# Substitutions in a nanobody designed against a Paenibacillus helix-turn-helix protein

The starting design was a 126-residue nanobody (VHH), modelled with all three CDR loops against a helix-turn-helix domain-containing protein from Paenibacillus. The structures were computed, as was every judgment that a change raised, lowered or preserved binding; nothing was measured.

Target sequence: MNGTEFGAYLKQLRKRKGLTMMDVKDLCGISTPYMSQLETGYKGVLPSPEILRKLSAALGVTHIGMMIKAGHVTEDEVLTMRREHGIYD

Starting design: QVQLQESGGGLVAAGGSLRLSCAASGNISSIFVMGWYRQAPGKERELVASITIFDITKYADSVKGRFTISRDNAKNTVYLAMASLKPEDTAVYYCAALLMGRGRGRLTRPSEYNYWGQGTQVTVSS

Structure prediction before any mutation:
Amino acid sequence: MNGTEFGAYLKQLRKRKGLTMMDVKDLCGISTPYMSQLETGYKGVLPSPEILRKLSAALGVTHIGMMIKAGHVTEDEVLTMRREHGIYD
Amino acid sequence: QVQLQESGGGLVAAGGSLRLSCAASGNISSIFVMGWYRQAPGKERELVASITIFDITKYADSVKGRFTISRDNAKNTVYLAMASLKPEDTAVYYCAALLMGRGRGRLTRPSEYNYWGQGTQVTVSS
């Protein structure tokens, strides 16, 4: 996903849970200005894996699922890793 | 199945201090948030303070600057340090835990929490 598409995905997740940006801050420490920048795709900077761990916990999705959406890894890369290493989920 | 055990409640004079403890045991690896609620007679249970696995804290406005929540991960214990106590702080204080992936994550709503302790009485005399 590009930054604007990823931001819309984050907003959809937050809205689906009925959470405000302040609720997200209370759960994982992401400031409301930064959350707004992420949701609008401002700056276009890809959030780090650590930021995505916080967001995924707060928004109720898996960390690896959010890493795929953000473009840190591809779905094919994850499937290959699981097949070769026998990793359980 | 998580068990929560509070301790440290009691009677204290106005302006005094008290420290509550909540020890968690059982299947504790899935705990996302731990917190303290209180309930005074005739009132609804209200959030006092919460702390997440990311060490993010939240306080009720009425206790900000007077109460501090902290966590000792080695002991799976959460503390509430209460200072400058007032008679209106008199209540039963409950420890609560929210599991990862459960509820919507609205920390001020008691129905979001999966496990509760039995409560400890704090009485602040004037």
């Amino acid at each position: 996903m590009n930054g604007t598409e990823f931001g819309a995905y984050l907003k959809q997740l937050r809205k689906r849970k009925g959470l405000t940006m302040m609720d997200v801050k209370d759960l994982c420490g992401i400031s409301t200005p930064y959350m707004s920048q992420l949701e609008t795709g401002y700056k276009g900077v890809l959030p780090s894996p650590e930021i995505l761990r916080k967001l995924s916990a707060a928004l109720g999705v898996t960390h690896i699922g959010m890493m795929i959406k953000a473009g840190h890894v591809t779905e094919d890369e994850v499937l290959t890793m699981r097949r070769e290493h026998g990793i359980y989920d | 199945q998580v068990q929560l055990q509070e301790s440290g409640g009691g009677l204290v004079a106005a302006g005094g201090s008290l420290r509550l403890s909540c020890a968690a045991s059982g299947n504790i690896s899935s705990i996302f948030v731990m917190g303290w609620y209180r309930q005074a007679p005739g009132k609804e249970r209200e959030l006092v303070a919460s702390i997440t696995i990311f060490d993010i804290t939240k306080y009720a406005d009425s206790v900000k600057g007077r109460f501090t929540i902290s966590r000792d991960n080695a002991k799976n214990t959460v503390y509430l340090a209460m200072a400058s106590l007032k008679p209106e702080d008199t209540a039963v204080y409950y420890c609560a835990a929210l599991l990862m992936g459960r509820g919507r994550g609205r920390l001020t709503r008691p129905s979001e929490y999966n496990y509760w302790g039995q409560g400890t009485q704090v009485t602040v005399s004037s």

Residues are numbered sequentially along each chain, without an antibody numbering scheme.

In CDR1, Phe32 rested on the target's Leu27, Ala57 and Ala58. In CDR2, Thr52 lay against target Leu27 and hydrogen-bonded to its backbone, Phe54 covered target Cys28, Arg53, Lys54 and Ala57, Ile56 met target Asp26, Cys28 and Gly29, and Lys58 formed a salt bridge with target Asp26. In CDR3, Arg104 and Arg106 hydrogen-bonded to the target backbone from Arg16 to Gly18, and Leu107 leaned on target Asp26 and Leu27.

Each substitution below was made in the nanobody, on the best design up to that point, called the parent sequence.

## Leu107 to Lys

Leu107 to Lys seemed to diminish predicted affinity greatly. The leucine had lain against target Asp26 and Leu27, and the lysine design could not be placed reliably. Although lysine might pair with an aspartate, a charge beside Leu27 was probably a poor exchange for nonpolar contact.

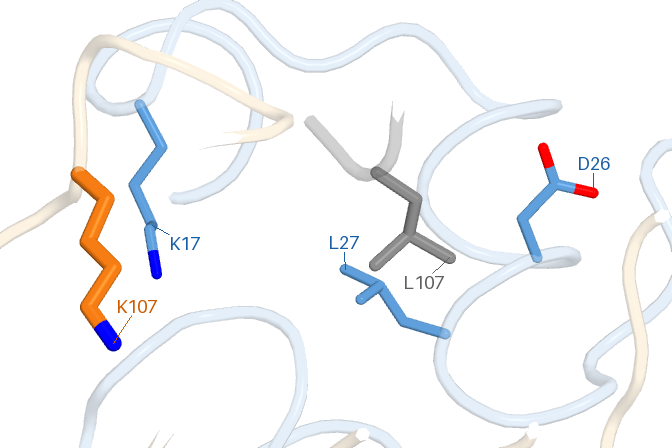
Leu107 to Lys, overlaid on the parent pose near target Lys17, Asp26 and Leu27, with the old side chain gray, the new one orange and target residues blue. Throughout, dashed lines are the polar contacts of just the one model drawn; the description keeps to bonds found in a majority of the models.

## Arg106 to Thr

For Arg106 to Thr, the computed verdict was detrimental. Arginine had hydrogen-bonded to the backbone of target Gly18, in a loop. Threonine was presumably too short to do so, though its design gave no dependable pose to inspect.

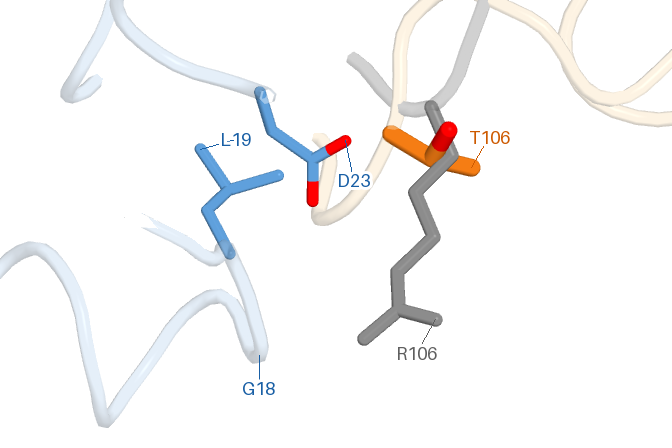
Arg106 to Thr, overlaid on the parent pose near target Gly18, Leu19 and Asp23.

## Val33 to Ile and Asp55 to Gly

Val33 to Ile with Asp55 to Gly was predicted to be highly unfavorable. Neither original residue touched the target consistently, so the contacts did not explain why the pose became uncertain. Either substitution might have disturbed the shape of its loop.

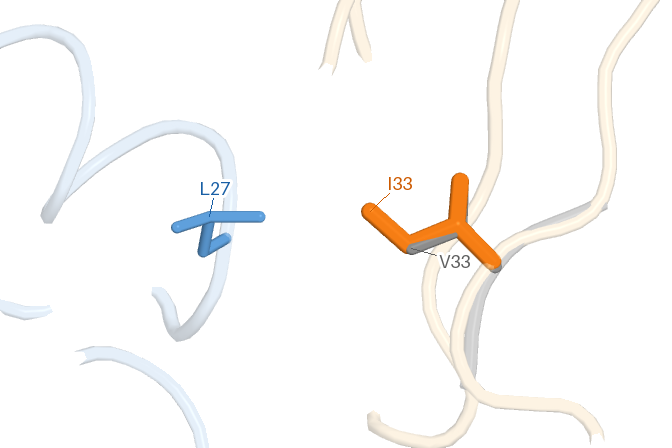
Val33 to Ile, overlaid on the parent pose near target Leu27.

## Gly105 to Leu

With Gly105 changed to Leu, the nanobody was expected to bind less strongly. Glycine had only grazed target Leu19 and Leu27, and no trustworthy pose emerged with leucine. There may have been too little room, or CDR3 may have needed glycine's backbone freedom.

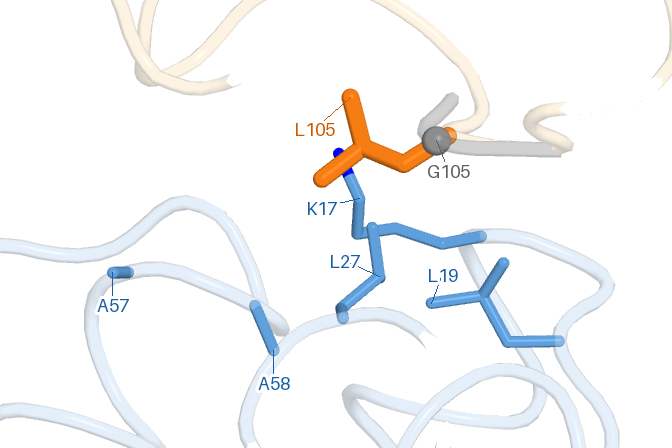
Gly105 to Leu, with target Lys17, Leu19, Leu27, Ala57 and Ala58.

## Arg104 to Tyr

Relative to the parent sequence, Arg104 to Tyr strengthened the predicted association, and it was carried forward. Arginine had lain along target Lys17 and hydrogen-bonded to the backbones of Arg16 and Lys17, whereas tyrosine merely brushed Lys17 and Leu19. Lost contacts could hardly explain a gain, but removing a positive charge beside two basic target residues might have helped.

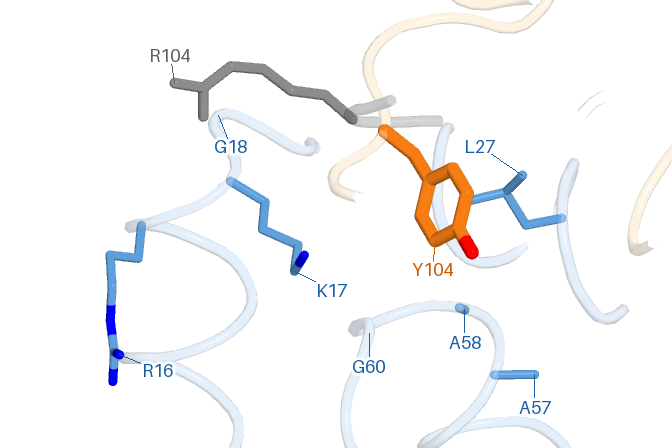
Arg104 to Tyr, with target residues including Arg16, Lys17 and Gly18.

## Phe54 to Tyr and Gly103 to Asp

Phe54 to Tyr with Gly103 to Asp appeared to lower modelled affinity sharply. Phe54 had covered target Cys28, Arg53, Lys54 and Ala57, while Gly103 lightly touched target Lys17. The design had no reliable pose, and a buried hydroxyl or a less flexible loop could each have been responsible.

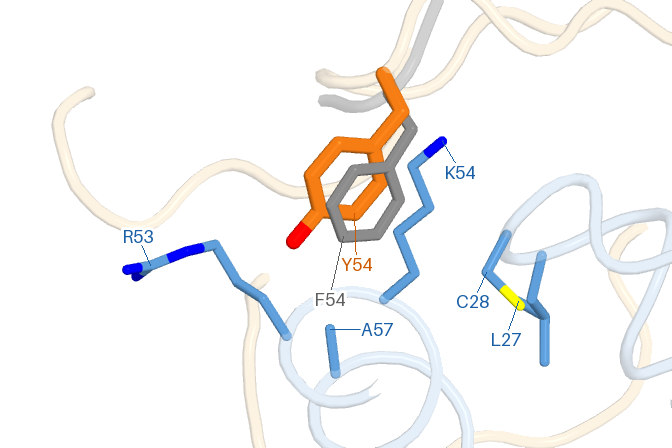
Phe54 to Tyr, with target Leu27, Cys28, Arg53, Lys54 and Ala57.

## Phe32 to Asn

The Phe32 to Asn design was computed to be weaker. Asparagine still met target Leu27 but no longer reached Ala57 and Ala58. Elsewhere, Lys58 and Leu107 lost their packing on target Asp26 and Leu27 respectively, and Arg106 lost a salt bridge with target Asp23 that the current parent had. The ring probably seated the whole nanobody by spanning a nonpolar patch between two helices.

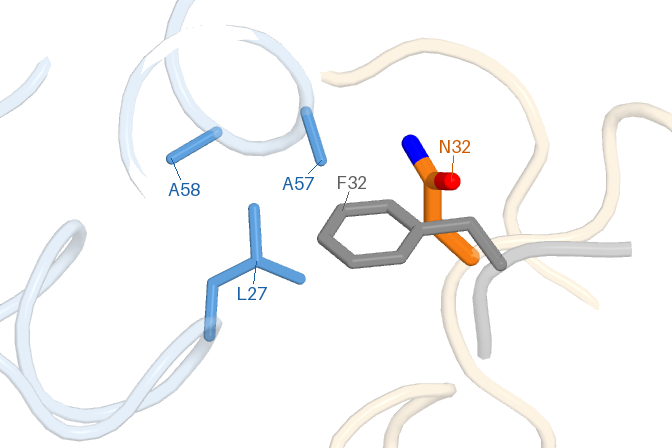
Phe32 to Asn, with target Leu27, Ala57 and Ala58.

## Thr52 to Val and Phe54 to Tyr

Thr52 to Val with Phe54 to Tyr was very unfavorable in the prediction, and the pose became uncertain. Valine resembles threonine in shape but lacks a hydroxyl to offer the backbone of target Leu27. Tyr54, however, had now appeared in two much weaker designs, so the loss could not be assigned to valine.

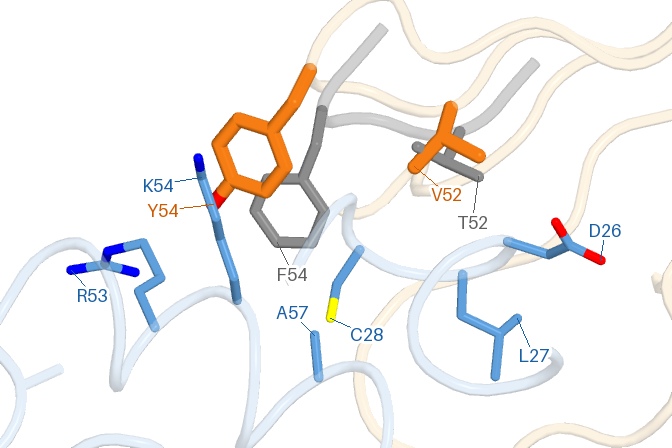
Thr52 to Val and Phe54 to Tyr, with target Asp26, Leu27, Cys28, Arg53, Lys54 and Ala57.

## Arg106 to Glu

Carrying Arg106 to Glu, the nanobody was predicted to bind far less strongly. The arginine had lain against target Asp23 and formed a salt bridge with it. No convincing pose remained with glutamate, which would put like charges together and plausibly cost more than neutral threonine for that reason.

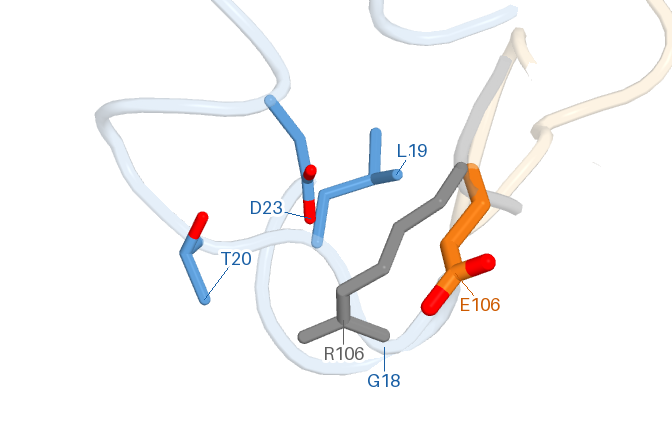
Arg106 to Glu, overlaid on the parent pose near target Gly18, Leu19, Thr20 and Asp23.

## Tyr104 to Leu

Compared with the parent sequence, Tyr104 to Leu left the predicted association about the same, and tyrosine stayed. Leucine settled against target Lys17, which tyrosine had only skimmed. Neither an aromatic ring nor closer packing seemed decisive here.

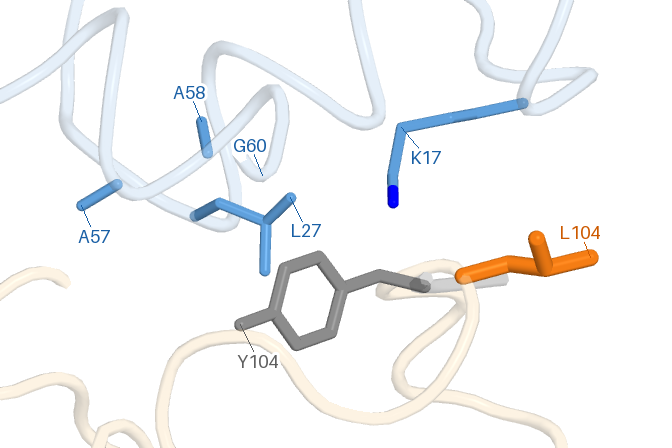
Tyr104 to Leu, with target Lys17, Leu27, Ala57, Ala58 and Gly60.

## Leu107 to Val

Leu107 to Val seemed to reduce computed affinity steeply. Leucine's contact with target Asp26 and Leu27 gave way to an unresolved pose. Since valine is also nonpolar, hydrophobicity alone was apparently insufficient, and leucine's length and shape probably mattered too.

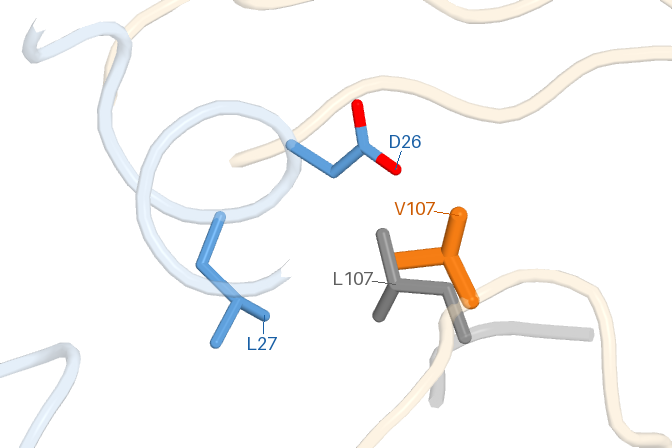
Leu107 to Val, with target Asp26 and Leu27.

## Ile56 to Trp

For Ile56 to Trp, the modelled verdict was detrimental. The nanobody adopted a different pose, with tryptophan on target Ile64, Met81, Arg82, His85 and Ile87 instead of the Asp26, Cys28 and Gly29 that isoleucine had met. The large ring likely did not fit the original site, and its new contacts did not compensate.

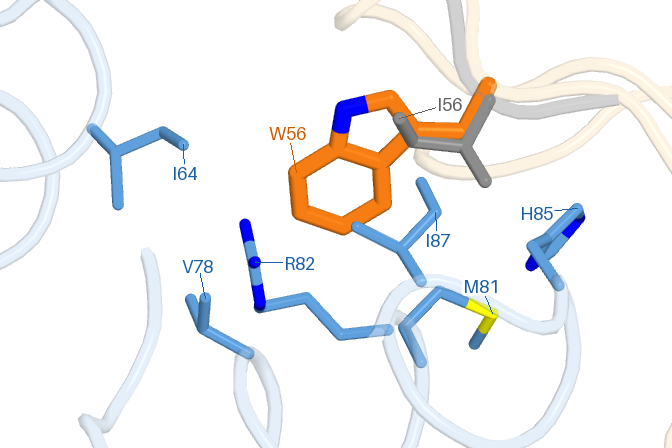
Ile56 to Trp, with the parent overlaid on the new pose near target Ile64, Val78, Met81, Arg82, His85 and Ile87.

## Ile56 to Tyr

Ile56 to Tyr was predicted to be strongly unfavorable. This time no credible pose replaced the contact with target Asp26, Cys28 and Gly29. The result again suggested little space for a ring where the target's helix ran into a loop.

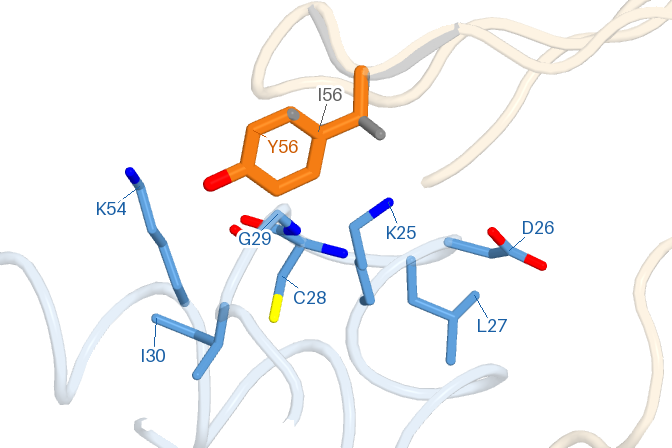
Ile56 to Tyr, overlaid on the parent pose near target residues including Asp26, Cys28 and Gly29.

## Lys58 to Asp and Gly103 to Pro

With Lys58 changed to Asp and Gly103 to Pro, the nanobody was expected to bind much more weakly, and its placement was uncertain. Aspartate would face like charge where lysine had paired with target Asp26, while proline would stiffen CDR3 beside target Lys17. Their effects could not be separated.

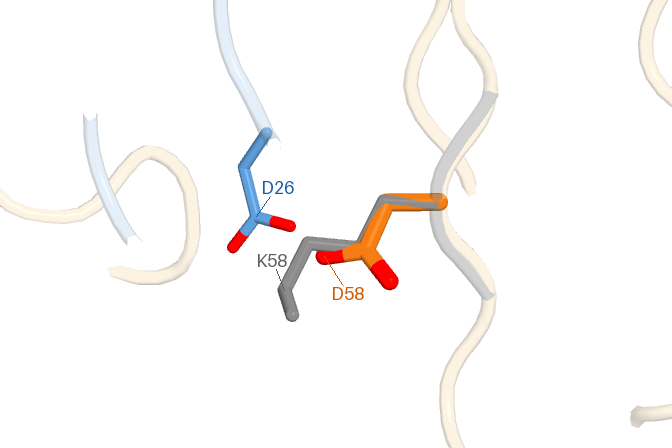
Lys58 to Asp, overlaid on the parent pose near target Asp26.

## Phe54 to Trp and Leu107 to Lys

Against the parent sequence, Phe54 to Trp with Leu107 to Lys greatly weakened the predicted association, leaving no dependable pose. Tryptophan might have crowded target Cys28 and Ala57, but Lys107 alone had already caused a large loss, so little was learned about position 54.

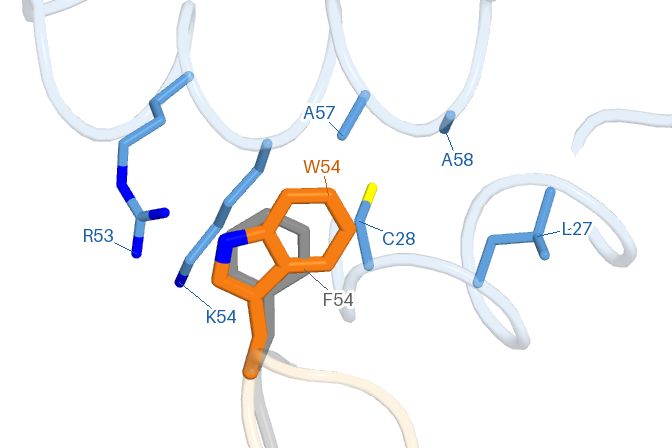
Phe54 to Trp, overlaid on the parent pose near target residues including Cys28, Arg53, Lys54 and Ala57.

## Ile56 to Val

Ile56 to Val appeared to enhance predicted affinity, and it joined Tyr104 in the parent sequence. Valine kept the contacts with target Asp26 and Cys28 and gave up Gly29. Taken with the aromatic substitutions, this suggested a tight spot where a smaller branched side chain sat more comfortably.

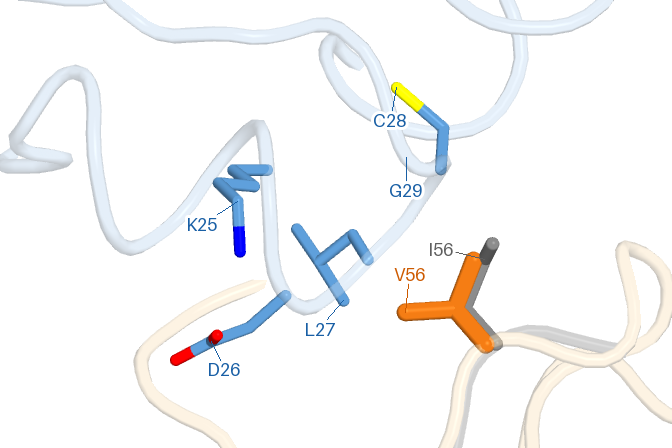
Ile56 to Val, with target Lys25, Asp26, Leu27, Cys28 and Gly29.

## Asn114 to Asp

The Asn114 to Asp design was computed to bind less well. Neither residue made lasting contact with the target, so the interface offered no direct explanation.

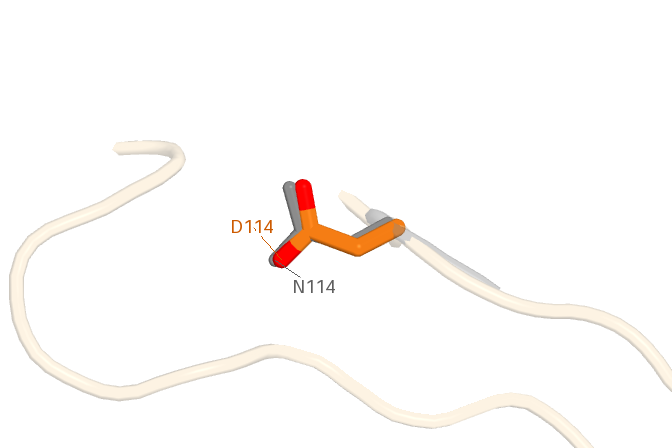
Asn114 to Asp, with no target residue near enough to be drawn.

## Val56 to Trp and Arg106 to Tyr

Val56 to Trp with Arg106 to Tyr was highly unfavorable in the model, and the pose was unresolved. Tryptophan brought bulk back beside target Asp26 and Cys28. Tyrosine displaced an arginine that both hydrogen-bonded to target Gly18 and paired with Asp23. Earlier single substitutions made either a plausible cause.

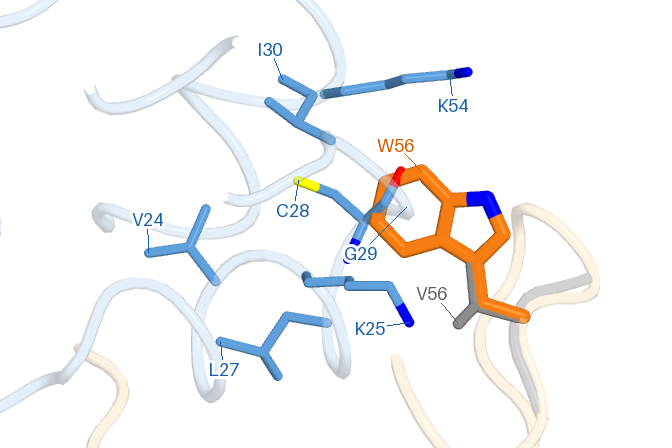
Val56 to Trp, overlaid on the parent pose near target residues including Lys25, Leu27, Cys28 and Gly29.

## Tyr104 to Asn and Asn114 to Asp

With Tyr104 changed to Asn and Asn114 to Asp, the nanobody was predicted to bind more strongly, and both substitutions were kept. In the Val56 parent, Tyr104 had rested on target Ala57. Asn104 lay against target Lys17 instead, while the nanobody's Met100 gained contact with Ala57. Arg106 lost its packing on target Asp23 but retained the salt bridge.

Asp114 still made no lasting contact and had been detrimental alone in the same parent. Asn104 was therefore the likelier source of the gain, perhaps by making room for Met100, although it was never tested alone.

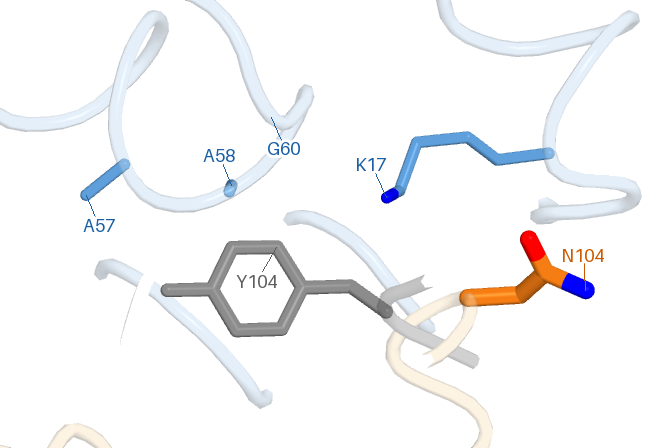
Tyr104 to Asn, with target Lys17, Ala57, Ala58 and Gly60.

## The resulting design

The best design overall carried Ile56 to Val, Arg104 to Asn and Asn114 to Asp. It was predicted to bind far better than the starting design, with a confidently modelled interface that included a backbone hydrogen bond from Gly103 to target Lys17.

Final sequence: QVQLQESGGGLVAAGGSLRLSCAASGNISSIFVMGWYRQAPGKERELVASITIFDVTKYADSVKGRFTISRDNAKNTVYLAMASLKPEDTAVYYCAALLMGRGNGRLTRPSEYDYWGQGTQVTVSS

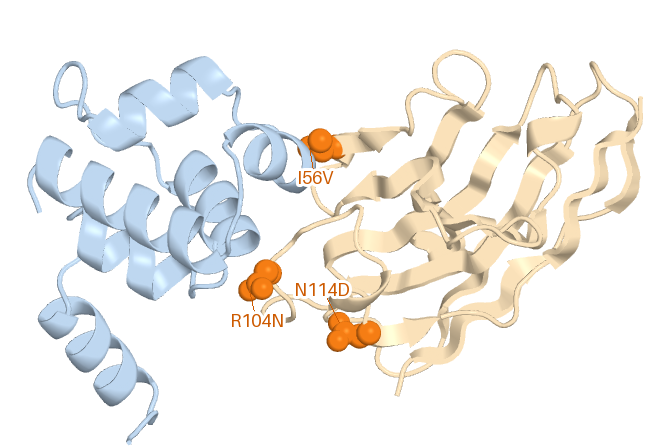
The final complex, with the target pale blue, the nanobody pale orange and side chains that differ from the start as orange spheres.

## What this target wanted from a binder

The predictions favored nonpolar cover over target Leu27, Cys28, Ala57 and Ala58: a large ring at nanobody position 32, leucine at 107 and a small branched side chain at 56. Phe54 and Thr52 completed this core, though neither was varied alone.

Around the core, they favored positive side chains facing the target's aspartates, with Arg106 at Asp23 and, on less direct evidence, Lys58 at Asp26. Beside target Lys17, position 104 did better uncharged, and the best design had a small polar residue there.

The predictions argued against aromatic bulk at 56, a small polar residue at 32, lysine or valine at 107, and shortening or reversing the charge of Arg106. They also gave no support for replacing Gly105 or Gly103, although Gly103 was only changed alongside other residues.